This site asks a binder to handle charge and grease side by side. The target, an HTH luxR-type domain-containing protein from Actinomycetes, presents a largely helical face where arginines, histidines and acidic groups are mixed with exposed nonpolar side chains. An antibody Fv has to cover the nonpolar patches without leaving the charges buried and unpaired.

Target sequence: MRAARLGPPTGADAQIAVTIEESTATERTAVFARACGLGVRERELLHHLSTGADTRTVAARMFLSGNTVQDHLKSIFDKTGTRSRRALLSRVLGTA

Starting Fv: VH: EVQLQQSGTVLARPGASVKMSCEASGYTFTDSSIHWLKKRPGQGLEWIGTILLSWNDPSYNQRFKGKAKLTAVTSTSTAYMELSSLTNEDSAVYYCTRKLIEERSPDAFDYWGQGTTLTVSS VL: DIQMTQTTSSLSASLGDRVTISCRASQDVKKSLTWYQQKPDGTVKLLIYYASKLYSGVPSRFSGSGSGTDYSLTISNLEQEDVANYFCQQNLYDPFTFGGGTKLEIK

In silico complex, binder last:
């Protein structure tokens, strides 16, 4: 959710608006993870997914096998009530 | 050179609160999580919790919920742990340690603070 | 909680020996197993992560192995500087948990 601008956009105002939007998205993700009771490794996984990394890249970054990543994803899906990576990211990132 | 510098020894009375610090240097603080550990004589290390600094949001071992509060100030690269309602069971050495969350970093605690000794006595 | 067990609490060996320190998890930790060295001065160093990956700057005489619930740290060609406490840690599921340690002494 973005903060509303009160005046016309300028370079400095545009930078402030982008910074506010980025902070709000990060805060929303953290609140979502806390509300759903995600564990530490699940939060790390969600962090990497939210940067656009595919499952193979996530596994390499976290030093996990692909099967272990799938186990963590299954747990995340159970805790968040989502059924797919796309649904999960839609809930977290707020995209249509 | 990566360093985690912890605050000094604390002597406290039962029922008090203490806040100890862990100041990081030599790397980008927000690329990491800071973990807190408890070591009592004759016992293994216990994991208290962590704060993932990119989210600035803590996670706790269930045993320490309500006992420990983890915070961080990114502008000073410092993590904090507050322990409340102190008892003799809280007397221990407390460590902070980091885990980098960036690509190609070891999935482990690669740098540790020197430890902070807390003694709770009447 | 996943319990980590190191049944050998202390170990004596001679310079040049090969020693193996064991760590058992109460359930499969899928190689998310780390070994640390704590020197007598209290300094803690990372040795091995992901069961067998050697941390940068750690001598190659250290090696890790294992899978499932059973893991080992091997120190070849034992040196005086290896006098330390060695403990394992799982980091697959929180709460993260540690073995009780194995103190290594040189005779």
């Amino acid at each position: 959710m973005r903060a509303a601008r009160l005046g016309p956009p300028t370079g400095a105002d545009a930078q402030i608006a982008v910074t506010i939007e980025e902070s709000t998205a990060t805060e929303r993700t953290a609140v979502f993870a806390r509300a759903c009771g995600l564990g530490v490794r699940e939060r790390e996984l969600l962090h990497h997914l939210s940067t656009g990394a595919d499952t193979r890249t996530v596994a390499a970054r976290m030093f996990l096998s692909g099967n272990t990543v799938q186990d963590h994803l299954k747990s995340i899906f159970d805790k968040t009530g989502t059924r797919s990576r796309r649904a999960l990211l839609s809930r977290v990132l707020g995209t249509a | 050179e990566v360093q985690l510098q912890q605050s000094g020894t604390v002597l406290a009375r039962p029922g008090a609160s203490v806040k100890m610090s862990c100041e990081a240097s030599g790397y980008t603080f927000t690329d990491s999580s800071i973990h807190w550990l408890k070591k009592r004589p004759g016992q293994g290390l216990e994991w208290i919790g962590t704060i993932l600094l990119s989210w600035n949001d803590p996670s706790y071992n269930q045993r320490f919920k309500g006992k420990a509060k983890l915070t961080a100030v990114t502008s000073t690269s410092t993590a904090y742990m507050e322990l409340s309602s102190l008892t003799n069971e809280d007397s221990a050495v407390y460590y902070c340690t980091r885990k980098l969350i960036e690509e190609r970093s070891p999935d482990a605690f690669d740098y540790w603070g020197q430890g902070t000794t807390l003694t709770v006595s009447s | 909680d996943i319990q980590m067990t190191q049944t050998t609490s202390s170990l004596s060996a001679s310079l040049g020996d090969r020693v193996t320190i064991s760590c058992r998890a109460s359930q499969d930790v899928k190689k998310s197993l780390t070994w640390y060295q704590q020197k007598p001065d209290g300094t803690v160093k990372l040795l091995i992560y992901y069961a067998s990956k050697l941390y940068s700057g750690v001598p190659s005489r250290f090696s890790g192995s294992g899978s499932g619930t059973d893991y080992s740290l091997t120190i070849s060609n034992l040196e005086q500087e290896d006098v330390a406490n060695y403990f394992c840690q799982q980091n697959l599921y929180d709460p993260f948990t540690f073995g009780g340690g194995t103190k290594l002494e040189i005779k």

All structures and binding effects described here are computational estimates, which only experiments could confirm. Binder residues are labelled heavy or light and numbered sequentially along each chain, not by an antibody numbering scheme.

In the starting model, CDR-H2 lies against the target's A30, R34 and R43, while CDR-H3 runs past target R41, E44 and R61. The light chain meets target V40, F63, D71 and H72. Each variant is compared with the current lead, initially this starting design.

## Variant 1: light D94I

Light D94I is far inferior by the score. The aspartate, in CDR-L3, rests against the target's G39 and V40 and hydrogen-bonds to the V40 backbone. With isoleucine, no reliable bound arrangement is predicted. A hydrocarbon side chain might seem a good neighbour for valine, but it cannot accept that hydrogen bond, which may explain the loss.

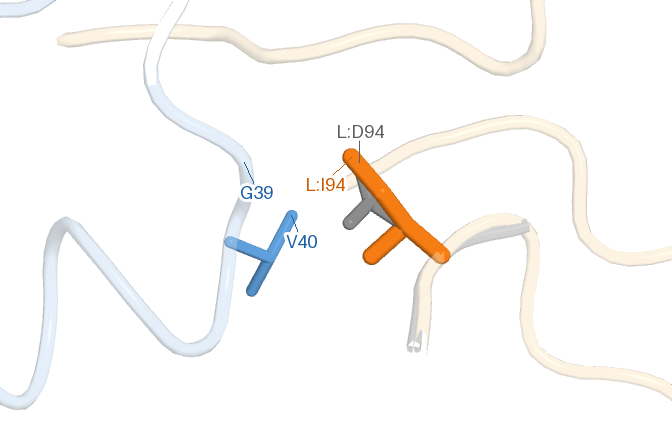
Light D94I is overlaid on the earlier design's pose near target G39 and V40, with the old side chain gray, the new one orange and target residues blue. Each close-up shows one of several predicted models, with close polar atoms joined by dashes; the discussion ignores those that don't recur across predictions.

## Variant 2: light N91K

Light N91K scores about level with the current lead and is not kept. This CDR-L3 position hydrogen-bonds to target R41 through its backbone, and the bond remains with lysine. A main-chain contact can survive a change of side chain, and the added charge brings no evident gain or penalty.

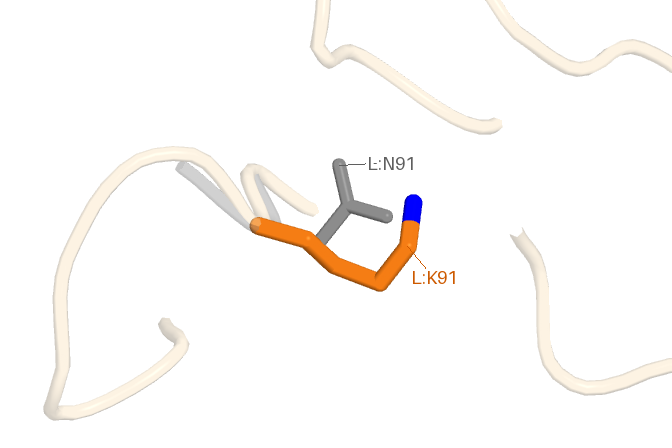
Light N91K is shown close up, with no target residue near enough to draw.

## Variant 3: light K30Y

By the score, light K30Y is inferior by a wide margin. The CDR-L1 lysine lies against target T68 and forms a salt bridge with target D71, whereas the tyrosine variant cannot be placed on the target with confidence. Tyrosine has no positive charge to offer D71, and its rigid ring may also fit poorly.

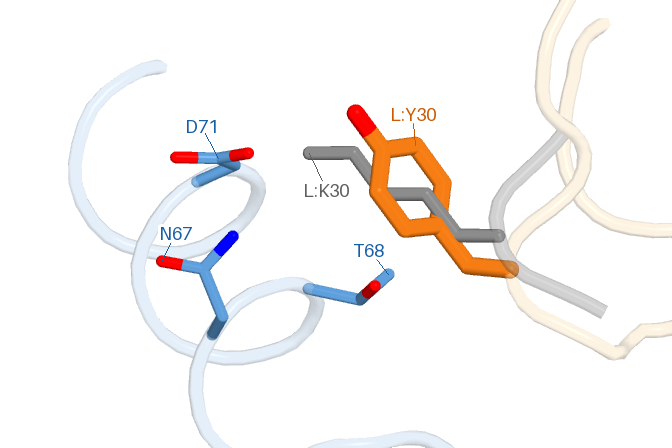
Light K30Y is shown with target N67, T68 and D71.

## Variant 4: heavy S54K

Heavy S54K leaves the score essentially unchanged, so serine stays. In CDR-H2, the serine only grazes target T26 and H47, and lysine finds no lasting partner. Its neighbours rearrange: heavy W55 trades target T29, A30 and R43 for H48, heavy D57 hydrogen-bonds to target H47, and heavy S59 leans on target R43. These shifts appear to cancel out.

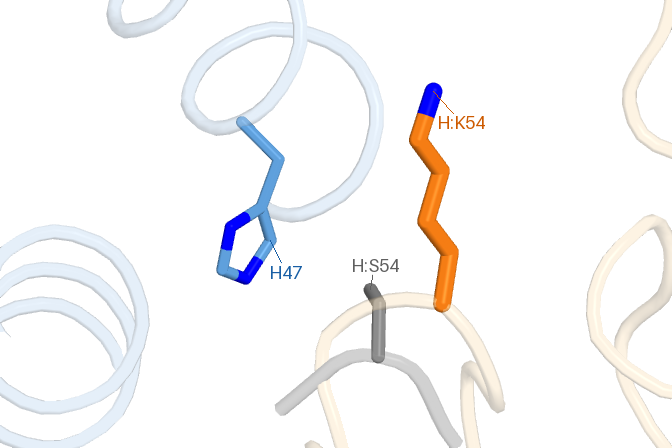
Heavy S54K is shown with target H47.

## Variant 5: light D94F

Light D94F proves greatly inferior to the current lead by the score. The aspartate's contacts with target G39 and V40 give way to a complex too uncertain to interpret. Phenylalanine offers more nonpolar surface than isoleucine, but it likewise leaves the V40 backbone without a side-chain hydrogen-bond partner.

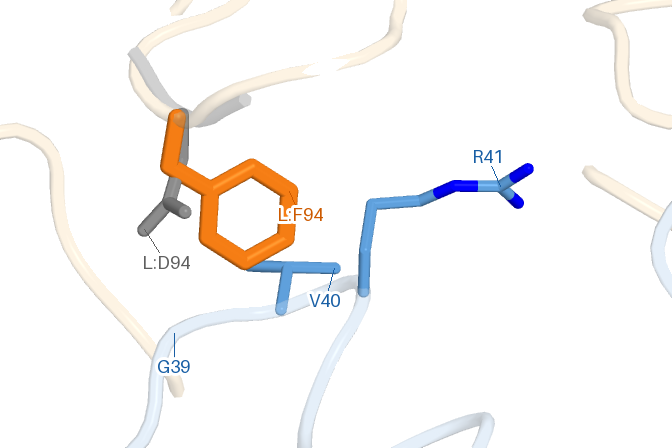
Light D94F is overlaid on the earlier design's pose beside target G39, V40 and R41.

## Variant 6: light F96W

With light F96W the score is comparable, and the swap is not carried forward. Either ring at this CDR-L3 position sits against target V40 and R41. Elsewhere, heavy I101 picks up contact with target H47, while heavy S59 loses its hydrogen bond to target R43. The site seems to accept a larger aromatic without rewarding it.

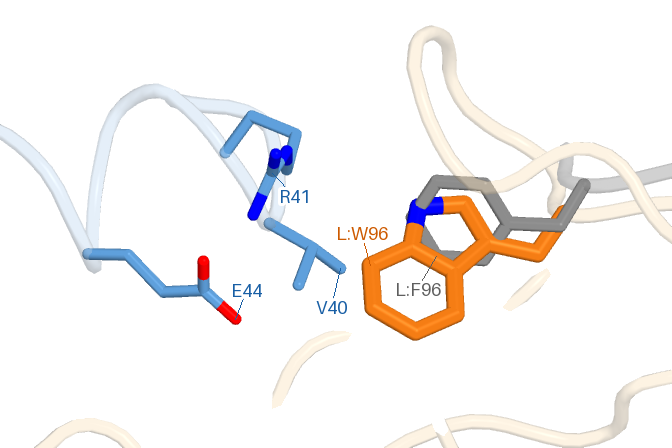
Light F96W is shown with target V40, R41 and E44.

## Variant 7: light D94W

The score ranks light D94W as much inferior. Where aspartate fits against target G39 and V40, tryptophan yields no trustworthy binding geometry. The indole NH can donate a hydrogen bond but cannot stand in for a carboxylate as an acceptor, and the ring is probably too bulky so near the target's backbone.

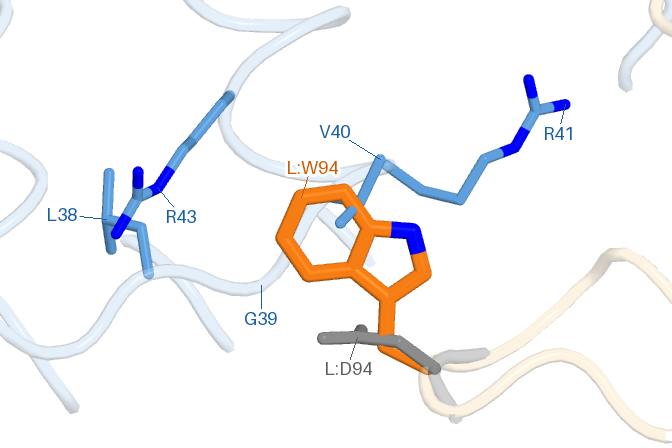
Light D94W is overlaid on the earlier design's pose among target L38, G39, V40, R41 and R43.

## Variant 8: light N91W

Light N91W is superior by the score and becomes the current lead. The backbone hydrogen bond to target R41 persists, and the indole adds no direct target contact. Meanwhile, the salt bridges from heavy K99 to target E44 and from heavy E103 to target R61 disappear, as does the contact of light K53 with target F63.

These changes do not explain the gain. Tryptophan may support the antibody's own loops better than asparagine or lysine, though that is only an inference.

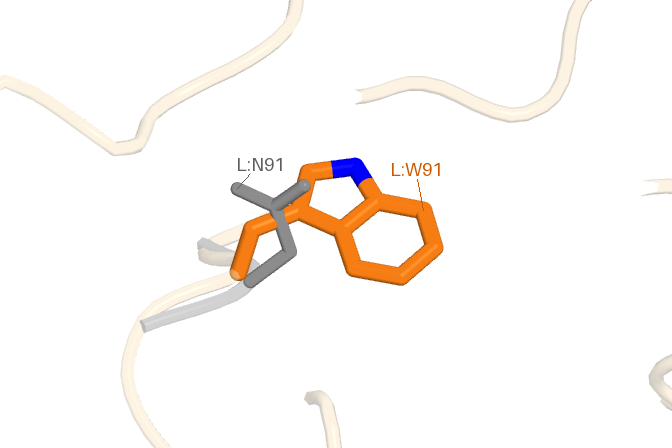
Light N91W is shown close up, with no target residue near enough to draw.

## Variant 9: light D94E

Light D94E, made on the new lead, is markedly inferior by the score. Glutamate keeps the charge and adds just one methylene, yet the model no longer settles on a dependable complex. Taken with the three nonpolar swaps, this suggests that the contact with target G39 and V40 needs both aspartate's hydrogen-bonding group and its short reach.

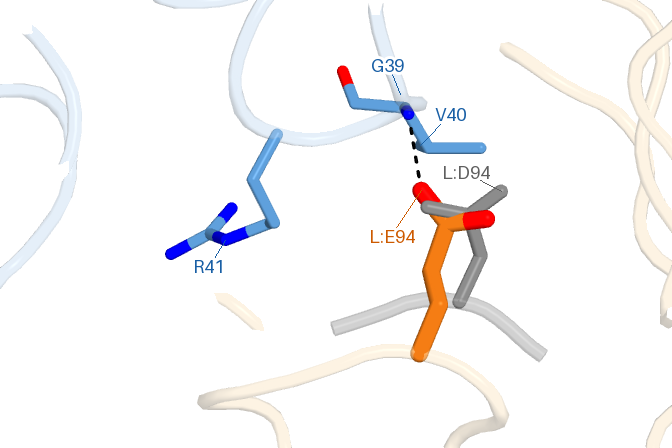
Light D94E is shown with target G39, V40 and R41.

## Variant 10: heavy D57Q

For heavy D57Q, the score is far inferior. This CDR-H2 aspartate touches target A30 and forms salt bridges with both R34 and R43 of the target. With glutamine, the predicted docking becomes unreliable. A longer, neutral amide can still hydrogen-bond, but it probably cannot replace a negative charge shared between two arginines.

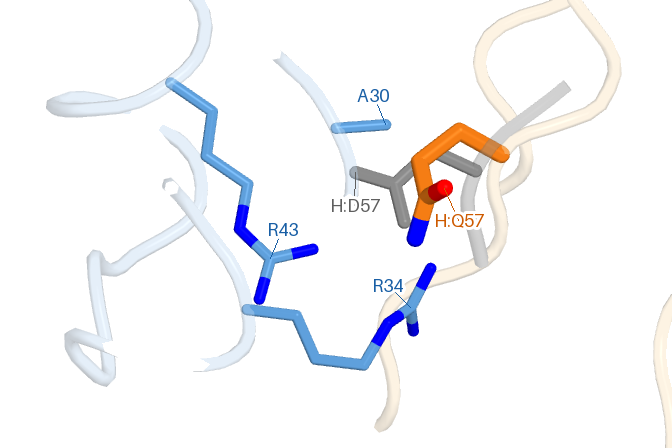
Heavy D57Q is overlaid on the earlier design's pose with target A30, R34 and R43.

## Variant 11: light F96K

Light F96K comes out heavily inferior by the score. Phenylalanine covers target V40 and R41, while lysine leaves no credible model of the complex. The swap removes a flat nonpolar surface and brings a positive charge near an arginine. Since tryptophan is tolerated here, the position appears to favor an aromatic ring.

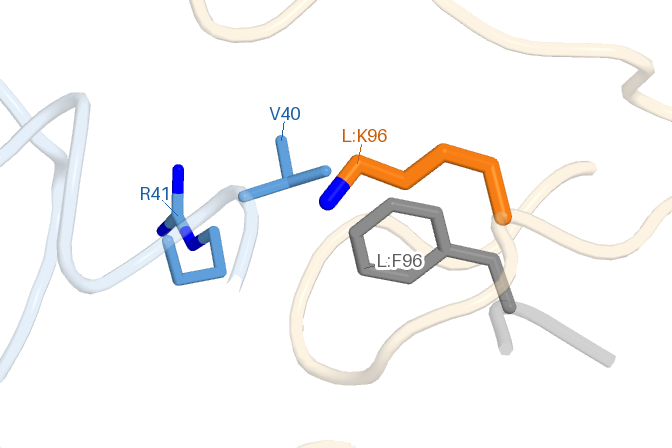
Light F96K is shown with target V40 and R41.

## Variant 12: heavy E103Y

Heavy E103Y gives a superior score and joins light N91W in the current lead. The CDR-H3 glutamate still lies against target R61 before the swap, although its salt bridge is already gone. Tyrosine only brushes R61, but neighbouring heavy E102 now contacts target H47 and hydrogen-bonds to it. The benefit may therefore come from a repositioned loop more than from the ring's own contact.

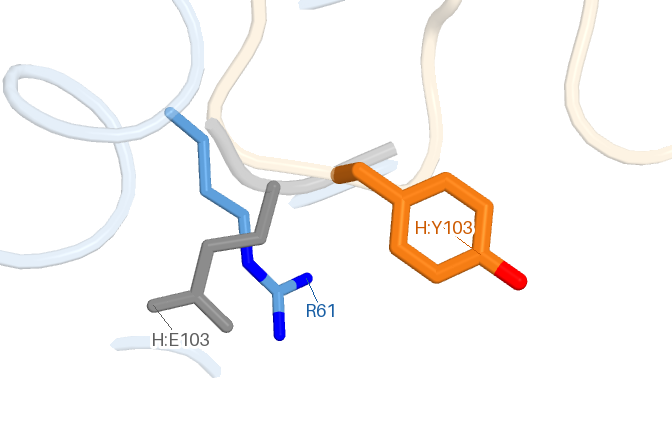
Heavy E103Y is shown with target R61.

## Variant 13: heavy R104G

By the score, heavy R104G is inferior to the current lead. The CDR-H3 arginine rests on target F63, which glycine scarcely reaches, and heavy E102 loses its hold on target H47. Contacts appear between heavy Y103 and target R61, light K30 and target T68, and light Y50 and target F63, but they do not compensate. Arginine's long side chain probably both covers the aromatic ring and steadies the loop.

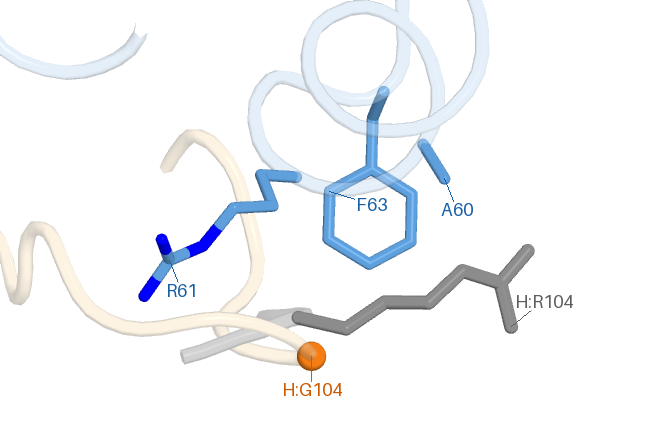
Heavy R104G is shown with target A60, R61 and F63.

## Variant 14: heavy A108G

Heavy A108G is superior by the score, so it is carried forward with light N91W and heavy E103Y. Neither alanine nor glycine at this CDR-H3 position makes sustained contact with the target, so contacts offer no explanation. Removing the methyl group might relieve crowding or allow a more favorable backbone conformation next to heavy D107, which pairs with target R41.

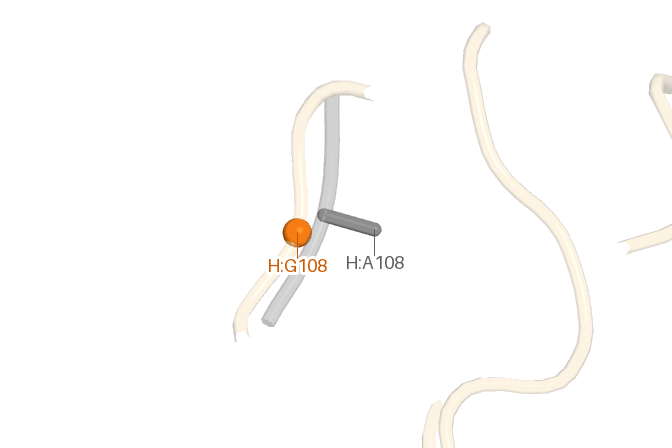
Heavy A108G is shown close up, with no target residue near enough to draw.

## Variant 15: heavy R104G

Repeated on the lead that carries heavy G108, heavy R104G is now far inferior by the score. Contact with target F63 again dwindles, and heavy E102 again leaves target H47. Heavy I101 also loses a backbone hydrogen bond to target H48, while heavy Y103 gains contact with target R61. The larger penalty could mean that two added glycines make the loop too flexible.

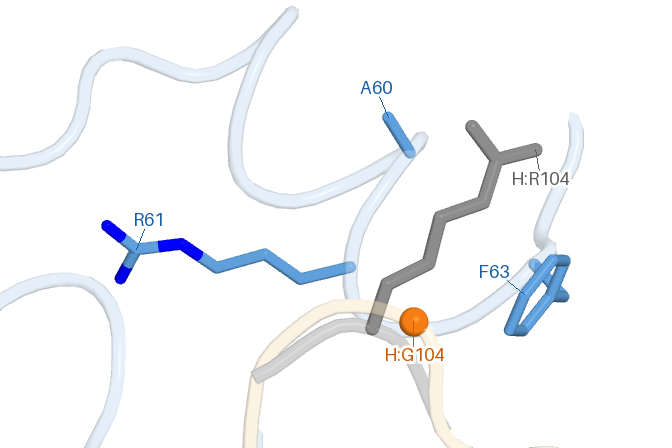
Heavy R104G is shown with target A60, R61 and F63.

## Variant 16: light W91N

The reversion light W91N is strongly inferior by the score. The backbone hydrogen bond to target R41 remains, light Y93 loses contact with target H72, and heavy K99 regains its salt bridge with target E44. Tryptophan is thus favored in two backgrounds, plausibly because it helps position CDR-L3, and restoring a salt bridge does not make up for its removal.

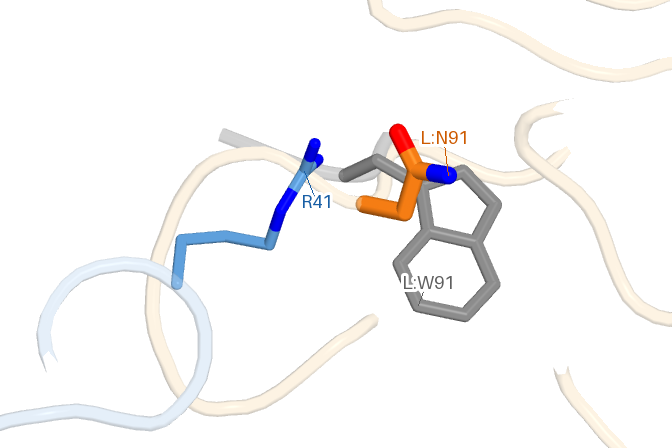
Light W91N is shown with target R41.

## Variant 17: heavy S105P

Heavy S105P scores as inferior, and the current lead stands. In CDR-H3, the serine forms a backbone-to-backbone hydrogen bond with target R61, whereas proline, which has no amide hydrogen, merely rests against it. Heavy K99 pairs with target E44 and heavy D107 touches target F63, but three contacts go: heavy I101 with target H48, heavy E102's packing on target H47, and heavy R104 with target F63. Proline likely disturbs the loop's shape as well as removing the bond.

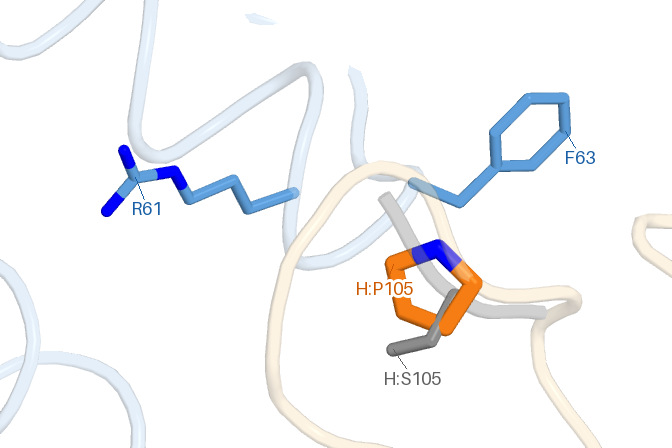
Heavy S105P is shown with target R61 and F63.

## The resulting design and its site

The overall best design carries light N91W and heavy E103Y+A108G. It is far superior to the start by the score, and its interface is predicted with confidence.

Final Fv: VH: EVQLQQSGTVLARPGASVKMSCEASGYTFTDSSIHWLKKRPGQGLEWIGTILLSWNDPSYNQRFKGKAKLTAVTSTSTAYMELSSLTNEDSAVYYCTRKLIEYRSPDGFDYWGQGTTLTVSS VL: DIQMTQTTSSLSASLGDRVTISCRASQDVKKSLTWYQQKPDGTVKLLIYYASKLYSGVPSRFSGSGSGTDYSLTISNLEQEDVANYFCQQWLYDPFTFGGGTKLEIK

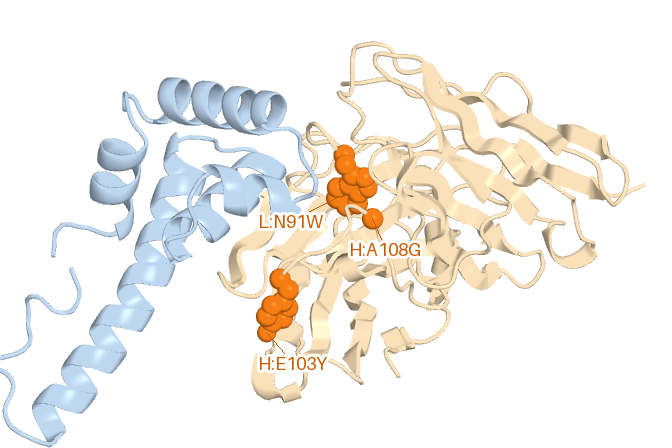
The whole final complex shows the target in pale blue and the binder in pale orange, with side chains that differ from the start as orange spheres.

The predictions favor precisely placed polar anchors: aspartate at light 94 for the target's V40 backbone, aspartate at heavy 57 for target R34 and R43, and lysine at light 30 for target D71. They also favor phenylalanine or tryptophan at light 96 over target V40 and R41, arginine at heavy 104 against target F63, and a heavy 105 backbone able to hydrogen-bond with target R61.

Other modelled contacts are never directly tested. Heavy W55 spreads across the target surface around A30, L46 and H47, heavy D107 pairs with target R41, and light Y49 and Y50 flank target F63.

The predicted gains come from positions with little direct side-chain contact: tryptophan at light 91, tyrosine at heavy 103 and glycine at heavy 108, all of which may act through loop shape. The models argue against neutralizing the charged anchors, lengthening light D94 or making it nonpolar, putting lysine at light 96, and placing glycine at heavy 104 or proline at heavy 105. They favor keeping the anchors intact and tuning the loops that hold them.